# Designing a minibinder against Cas1

The target is the CRISPR-associated endonuclease Cas1 from Helicobacter ganmani.

Target sequence: MFDAAFRTLFLSTPARLSLEDKHLCIVQKDKESVKIPLVDILCVMLESHQITLTNALLNAFAQYKIILFACDESHLPSGLFMPFLGQFRGFKQ

Starting binder sequence: HDIILVGPGSSAKDLRRAFTRLTRAAIKVFDQIEDGDFEDDEERDQYREVAEMLIDEIDEYAPFFDPDDPVVKKYLKAKAAYEAQ

This is the structural model for those sequences.
Amino acid sequence: MFDAAFRTLFLSTPARLSLEDKHLCIVQKDKESVKIPLVDILCVMLESHQITLTNALLNAFAQYKIILFACDESHLPSGLFMPFLGQFRGFKQ
Amino acid sequence: HDIILVGPGSSAKDLRRAFTRLTRAAIKVFDQIEDGDFEDDEERDQYREVAEMLIDEIDEYAPFFDPDDPVVKKYLKAKAAYEAQ
Repeated sequence: MFDAAFRTLFLSTPARLSLEDKHLCIVQKDKESVKIPLVDILCVMLESHQITLTNALLNAFAQYKIILFACDESHLPSGLFMPFLGQFRGFKQ
Repeated sequence: HDIILVGPGSSAKDLRRAFTRLTRAAIKVFDQIEDGDFEDDEERDQYREVAEMLIDEIDEYAPFFDPDDPVVKKYLKAKAAYEAQ
């Protein structure tokens, strides 16, 4: 049993990702959907170019402070999505 | 293969895959912190939060590897350089 739950999610094949009741919902052709509680996820790595996400999911990732990496064909990170710093990102106080 | 969820109880193969990829992500974040053009210290600190999150995750996996493994050496060198700042 996995006490820290799942920390890092790697997606290496085509998938559609969406938000469903505080869960990440993963739909792939000819497979049962997979649902993972957002509280169990620290980081997501997108290792396939045929992955789609909803804006609702991205906003939930920001709310739960889930970091997302976009990867190139060599599985190297090429982009980073992270939440804004609290209420002051882009402004100095 | 298709969907890999990695944590401390994962197989050796999955742990190595995660370790390698997370190390590369961490190095890119470390480089951004060192070399990036930030508007203020608060923006840089957000990148540091990401770096520390990655370090905490990778450190949980490092003990499962041979300390002489090149991927472990690469990670430890990068981490030490980051922490020396």

All structures here are computed, and the effect of each mutation is read from those predictions rather than measured.

## The N-terminal loop and the helices

The first design combines D2G, in the binder's N-terminal loop, with R21Q in helix 1, and predicted binding is stronger. Glycine keeps the backbone hydrogen bond to target S12 but gives up the aspartate's contact with T13 and its salt bridge to K31. Glutamine still lies against target F10, replaces the salt bridge to E47 with a hydrogen bond, and newly reaches M45 and the backbone of H75. A neutral amide may suit this partly hydrophobic site, though neither mutation is tested alone. This design becomes the parent, on which further mutations are made.

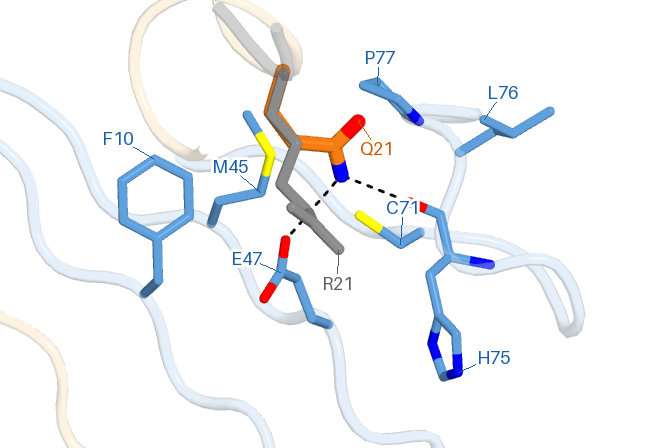
R21Q is shown with the old side chain in gray, the new one in orange, and target residues including F10, M45, E47 and H75 in blue. In every panel, a dashed line is a polar contact in that particular model; the description keeps to bonds found in a majority of the models.

E57Y, in helix 2, is predicted to destabilize the complex. The glutamate touches target R7 and L42 and hydrogen-bonds to T8. Tyrosine leaves R7 and T8, lying against L42 and C43 and bonding to the L42 backbone. Binder V6 and E60 also lose their links to target R7, so the ring may unsettle this edge of the interface. The parent keeps E57.

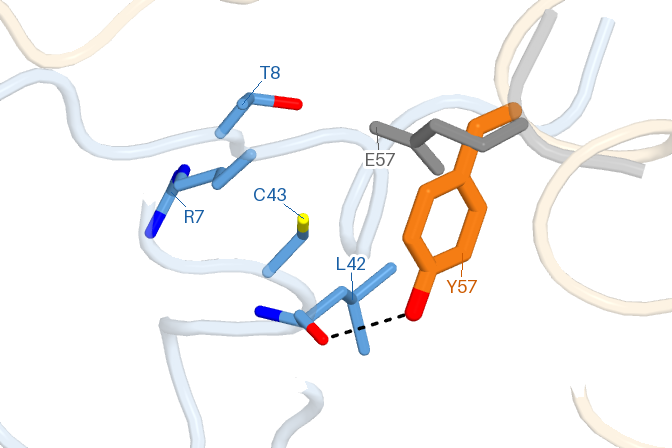
E57Y is shown beside target R7, T8, L42 and C43.

Pairing G2S in the loop with Q46F in helix 2 is strongly disfavored by the calculation. Locally, both gain contacts: serine hydrogen-bonds to target Q28 and K31, and phenylalanine extends from target L85 to M82 and P83. Elsewhere, binder L5 parts from target F6, and binder V6 loses its backbone bond to target R7. These shifts do not readily explain so large a penalty, and both mutations are dropped.

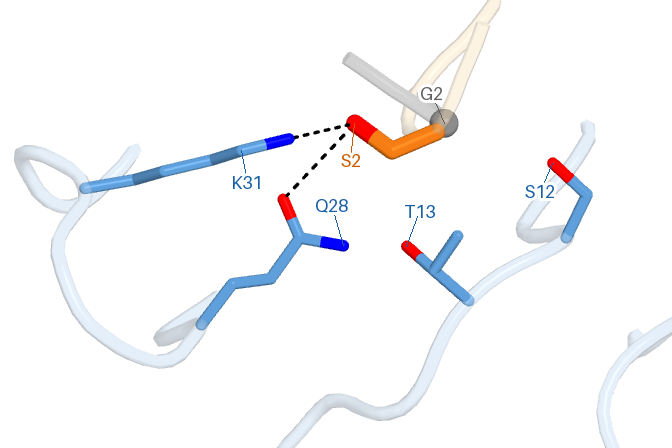
G2S is shown with target S12, T13, Q28 and K31.

D45F, also in helix 2, leaves predicted binding essentially unchanged. The aspartate has no consistent partner on the target, and the phenylalanine only grazes target L85. A hydrophobic ring presumably contributes little when so little of it meets the target, and the parent stays as it is.

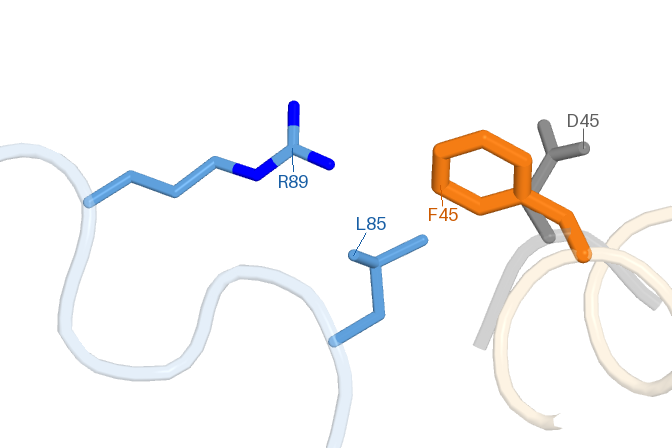
D45F is shown near target L85 and R89.

Back in helix 1, R17H is expected to enhance affinity. The arginine forms a salt bridge with target E47, whereas histidine hydrogen-bonds to E47 and also rests against F10. Binder I4 picks up target F10 as well. The likely advantage is that a compact polar ring can serve both the carboxylate and its aromatic neighbor. H17 is carried forward.

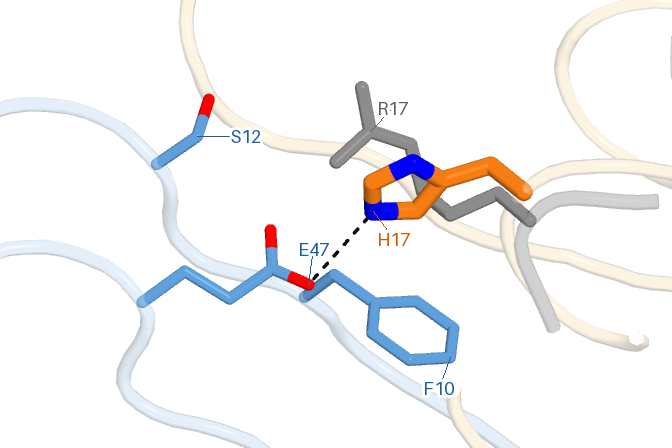
R17H is shown with target F10, S12 and E47.

Q46N shortens a helix 2 side chain and is predicted to be harmless, with no gain either. Asparagine keeps the contact with target L85 and adds M82. The contact of binder L5 with target F6 and the backbone bond of binder V6 to target R7 disappear here too, which suggests that those losses alone do not account for the earlier penalties. The parent retains Q46.

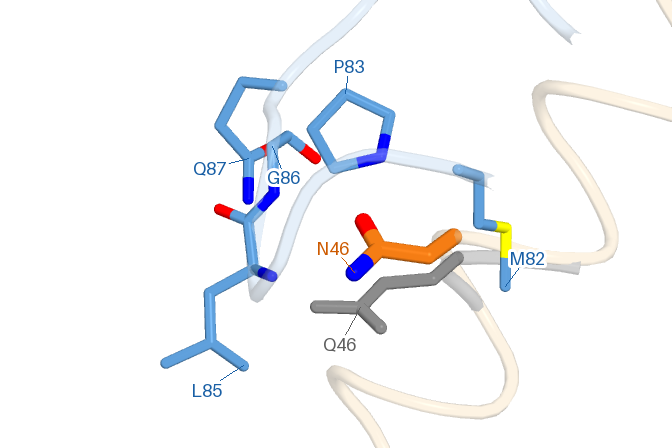
Q46N is shown beside target M82, P83 and L85.

## The strand and the helical faces

The next design carries I4F in the binder's strand and V50F in helix 2, and predicted binding is weaker. Like the isoleucine, F4 meets target F10 through both backbone and side chain. F50 spreads from target I67 onto F69 and M82, while binder Y47 loses target L80. The larger ring may displace neighboring packing, but the cost cannot be assigned to either mutation, and neither is kept.

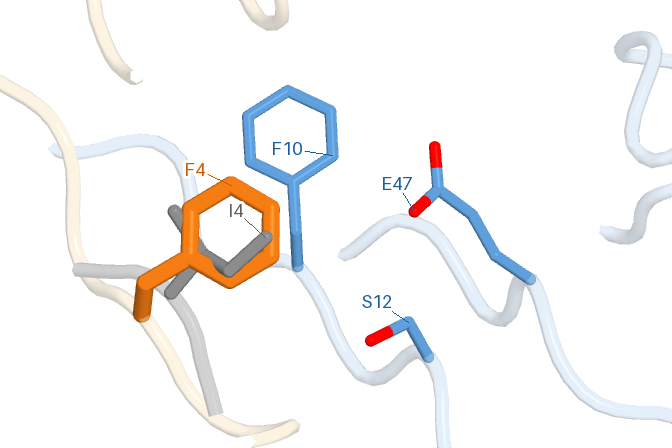
I4F is shown with target F10, S12 and E47.

L54Y, one turn further along helix 2, is expected to reduce affinity sharply. Leucine sits against target F69; tyrosine touches C43 and I67 as well, but binder V50 loses its hold on target I67. This hydrophobic patch probably has no comfortable room for a bigger ring with a hydroxyl to satisfy. L54 stays.

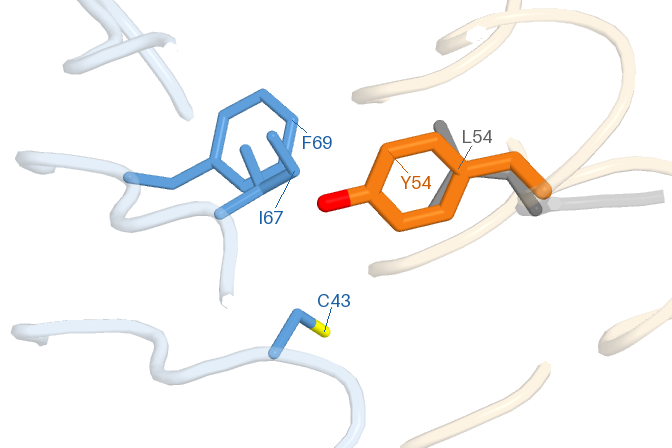
L54Y is shown against target C43, I67 and F69.

The calculation is indifferent to E42L, near the start of helix 2. Neither glutamate nor leucine makes lasting contact with the target, so the added hydrophobic surface apparently has nothing to cover. The mutation is not retained.

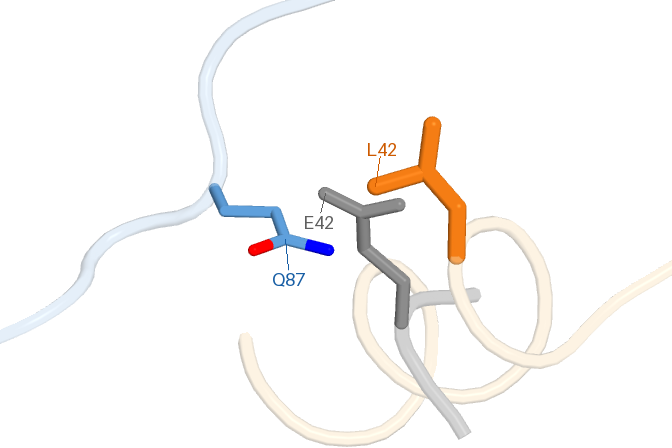
E42L is shown near target Q87.

Q21F and L22K, adjacent in helix 1, are together predicted to be very harmful. Phenylalanine keeps target F10 and M45 and reaches C71 and P77, but it cannot make the glutamine's hydrogen bonds to E47 and the H75 backbone. Lysine bonds to target T8 while giving up the leucine's contact with F10, and binder I4 and L5 lose some of their packing. Either the lost hydrogen bonds or a charge in a hydrophobic spot could be responsible. The parent is unchanged.

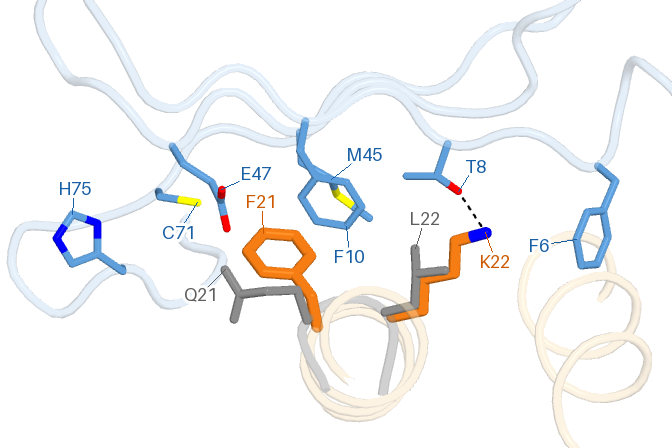
Q21F and L22K are shown among target residues including T8, F10, M45, E47 and H75.

With E42N, predicted binding is about the same as the parent's. Asparagine finds no regular partner on the target, just as glutamate and leucine find none, which suggests that charge and polarity matter little here. E42 remains.

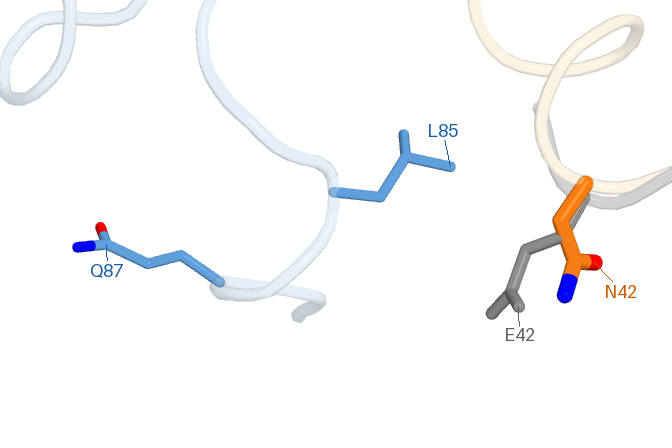
E42N is shown near target L85 and Q87.

V6E in the strand, together with M53L in helix 2, is disfavored by the calculation. Valine pairs its backbone with target R7 and T8 and leans on F10; glutamate loses that pairing and only brushes F10. Leucine at 53 holds target L42 but lets go of I67. Replacing a strand-friendly, β-branched residue with a charged one is a plausible cause, although M53L may contribute. Both are discarded.

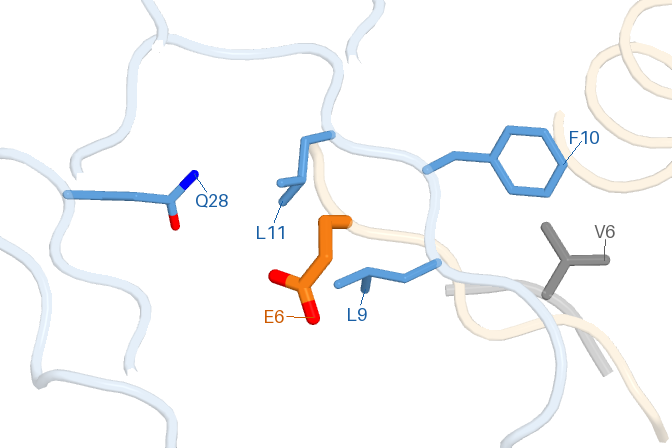
V6E is shown with target L9, F10, L11 and Q28, with the old binder superimposed on the new pose.

I4R, also in the strand, is predicted to stabilize the complex. Arginine makes the same backbone hydrogen bonding and side-chain contact with target F10 as isoleucine, so the contacts do not explain the gain. A guanidinium group can interact favorably with an aromatic ring, but that is only a possibility here. R4 joins the parent.

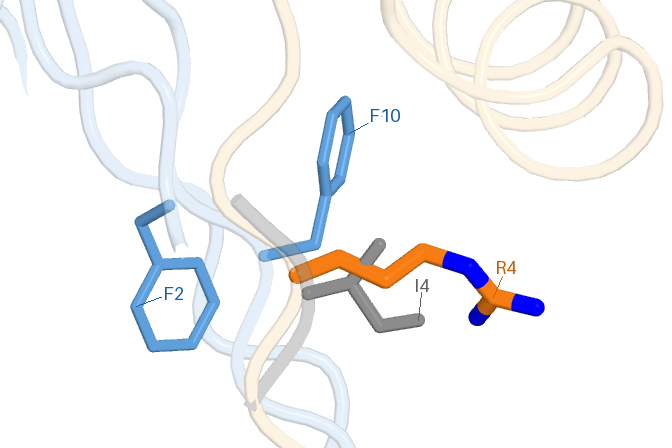
I4R is shown with target F2 and F10.

## The helices and the loops flanking the strand

E42D and E57K, both in helix 2, are together favored by the calculation. D42 just skims target L85, where the glutamate has no stable contact. In this parent E57 touches only target L42, while lysine adds T8 and a hydrogen bond to the F6 backbone. Binder H17 and L22 also gain packing against the target. Given the neutral results at 42, the flexible lysine and its hydrogen-bond donor seem the likelier source, though no design isolates it. Both mutations are carried forward.

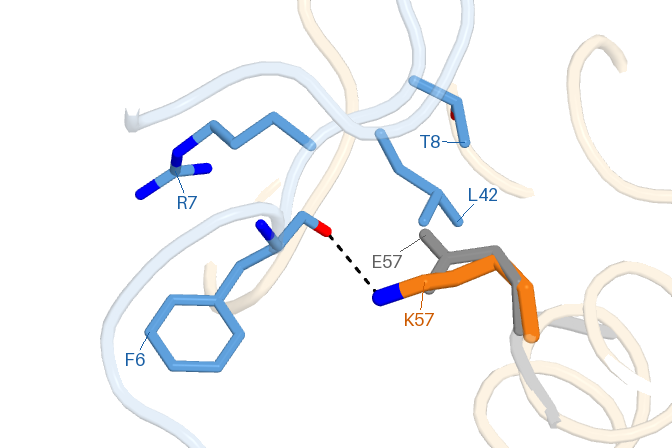
E57K is shown beside target F6, R7, T8 and L42.

With Q21N and L22F in helix 1, predicted binding is far weaker. In the parent, Q21 hydrogen-bonds to target E47 and H75, and binder L22 fits against target T8 and F10. The mutant has no reliable placement on the target, so its contacts cannot be interpreted. Asparagine may be too short or phenylalanine too bulky, and neither is adopted.

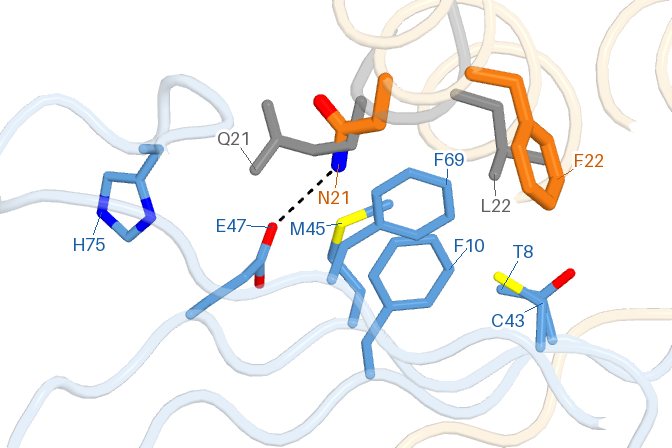
Q21N and L22F are shown with target residues including T8, F10, M45, E47 and H75.

E52A, in helix 2, is predicted to be neutral. Neither side chain engages the target in any sustained way, so trimming the glutamate presumably removes nothing the interface uses. The parent keeps E52.

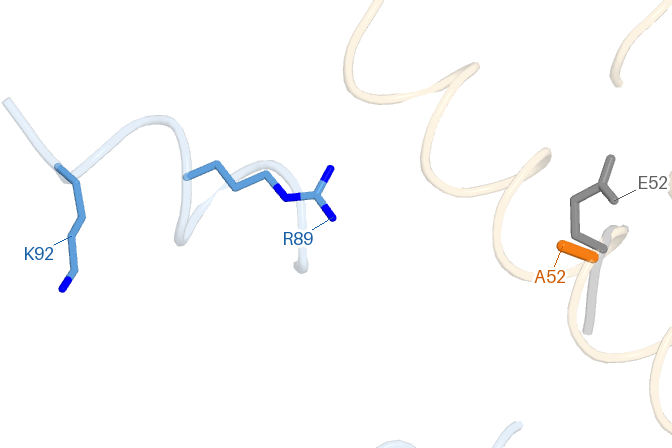
E52A is shown near target R89 and K92.

P8H and S10Y, in the loop after the strand, are expected to reduce affinity greatly. The proline and serine each make only glancing contact with target R7. Histidine instead grazes target A4, and tyrosine finds no steady partner. Such marginal contacts do not explain the size of the effect; the loop's own shape, which proline restrains, may matter more. The original loop stays.

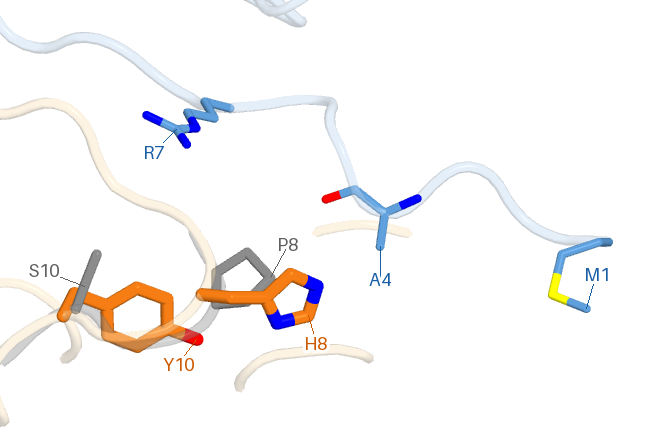
P8H and S10Y are shown with target M1, A4 and R7.

H1S at the N-terminus and M53R in helix 2 are together predicted to be helpful. Where histidine only brushes the target, S1 makes backbone hydrogen bonds with target T13 and Q28. Arginine preserves the methionine's contacts with target L42 and I67, and also reaches K65 and bonds to its backbone. Binder V29, Y47 and V50 gain contacts with target F69, L80 and I67, respectively. Arginine's aliphatic stem plausibly stands in for methionine while its tip adds a polar anchor, but either mutation could supply the gain. Both are kept.

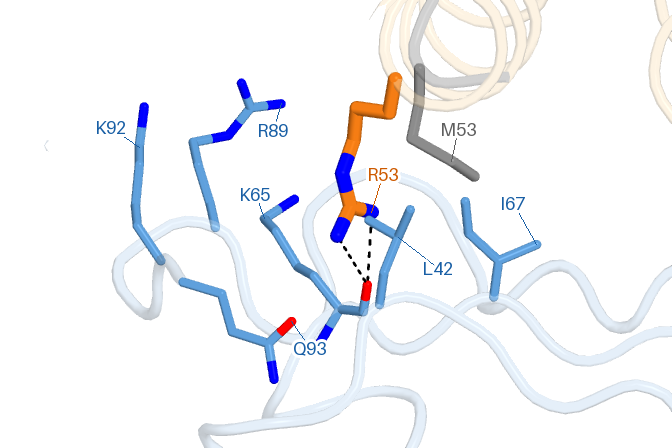
M53R is shown with target residues including L42, K65 and I67.

## The whole interface

This last design is the best of the run, with a confidently modelled interface and much stronger predicted binding than the start. It carries H1S, D2G, I4R, R17H, R21Q, E42D, M53R and E57K.

Final binder sequence: SGIRLVGPGSSAKDLRHAFTQLTRAAIKVFDQIEDGDFEDDDERDQYREVAERLIDKIDEYAPFFDPDDPVVKKYLKAKAAYEAQ

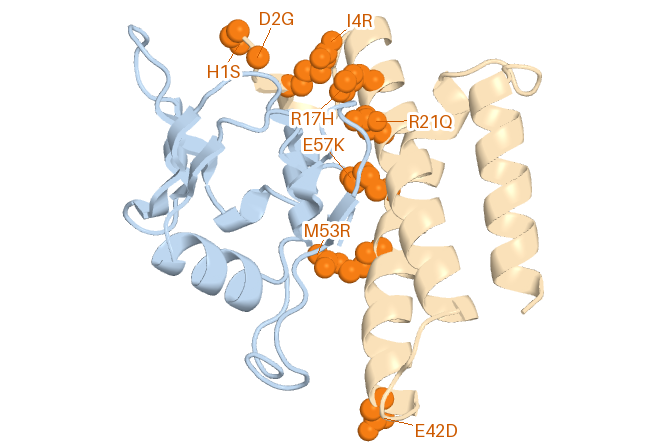
The final complex is shown with the target in pale blue, the binder in pale orange, and side chains that differ from the start as orange spheres.

The predictions favor a binder whose backbone, at positions 2, 4 and 6, pairs with target S12, F10 and T8. Hydrophobic side chains at binder I3, L5 and V6 support that pairing, and arginine is preferred to isoleucine at 4. Around target F10 and E47, they favor moderately sized polar residues that both pack and hydrogen-bond, as binder H17 and Q21 do, with nonpolar A18 and L22 alongside.

The target's hydrophobic patch of I67, F69, L80 and M82 is covered by binder A25, V29, Y47, V50 and L54, with leucine strongly preferred to tyrosine at 54. At its border, the favored designs have long, flexible, basic residues at 53 and 57, which lie against target L42 and hydrogen-bond to the target's backbone.

The calculations argue against simply adding bulk: designs with a new aromatic at binder 21, 22, 46, 50, 54 or 57 are all disfavored, often despite added contacts. So are those that put a charge at 6 or 22 or alter the loop at 8 and 10, although most of these warnings come from paired mutations. Binder positions 42, 45 and 52 hardly meet the target, and the single mutations there leave predicted affinity about where it is.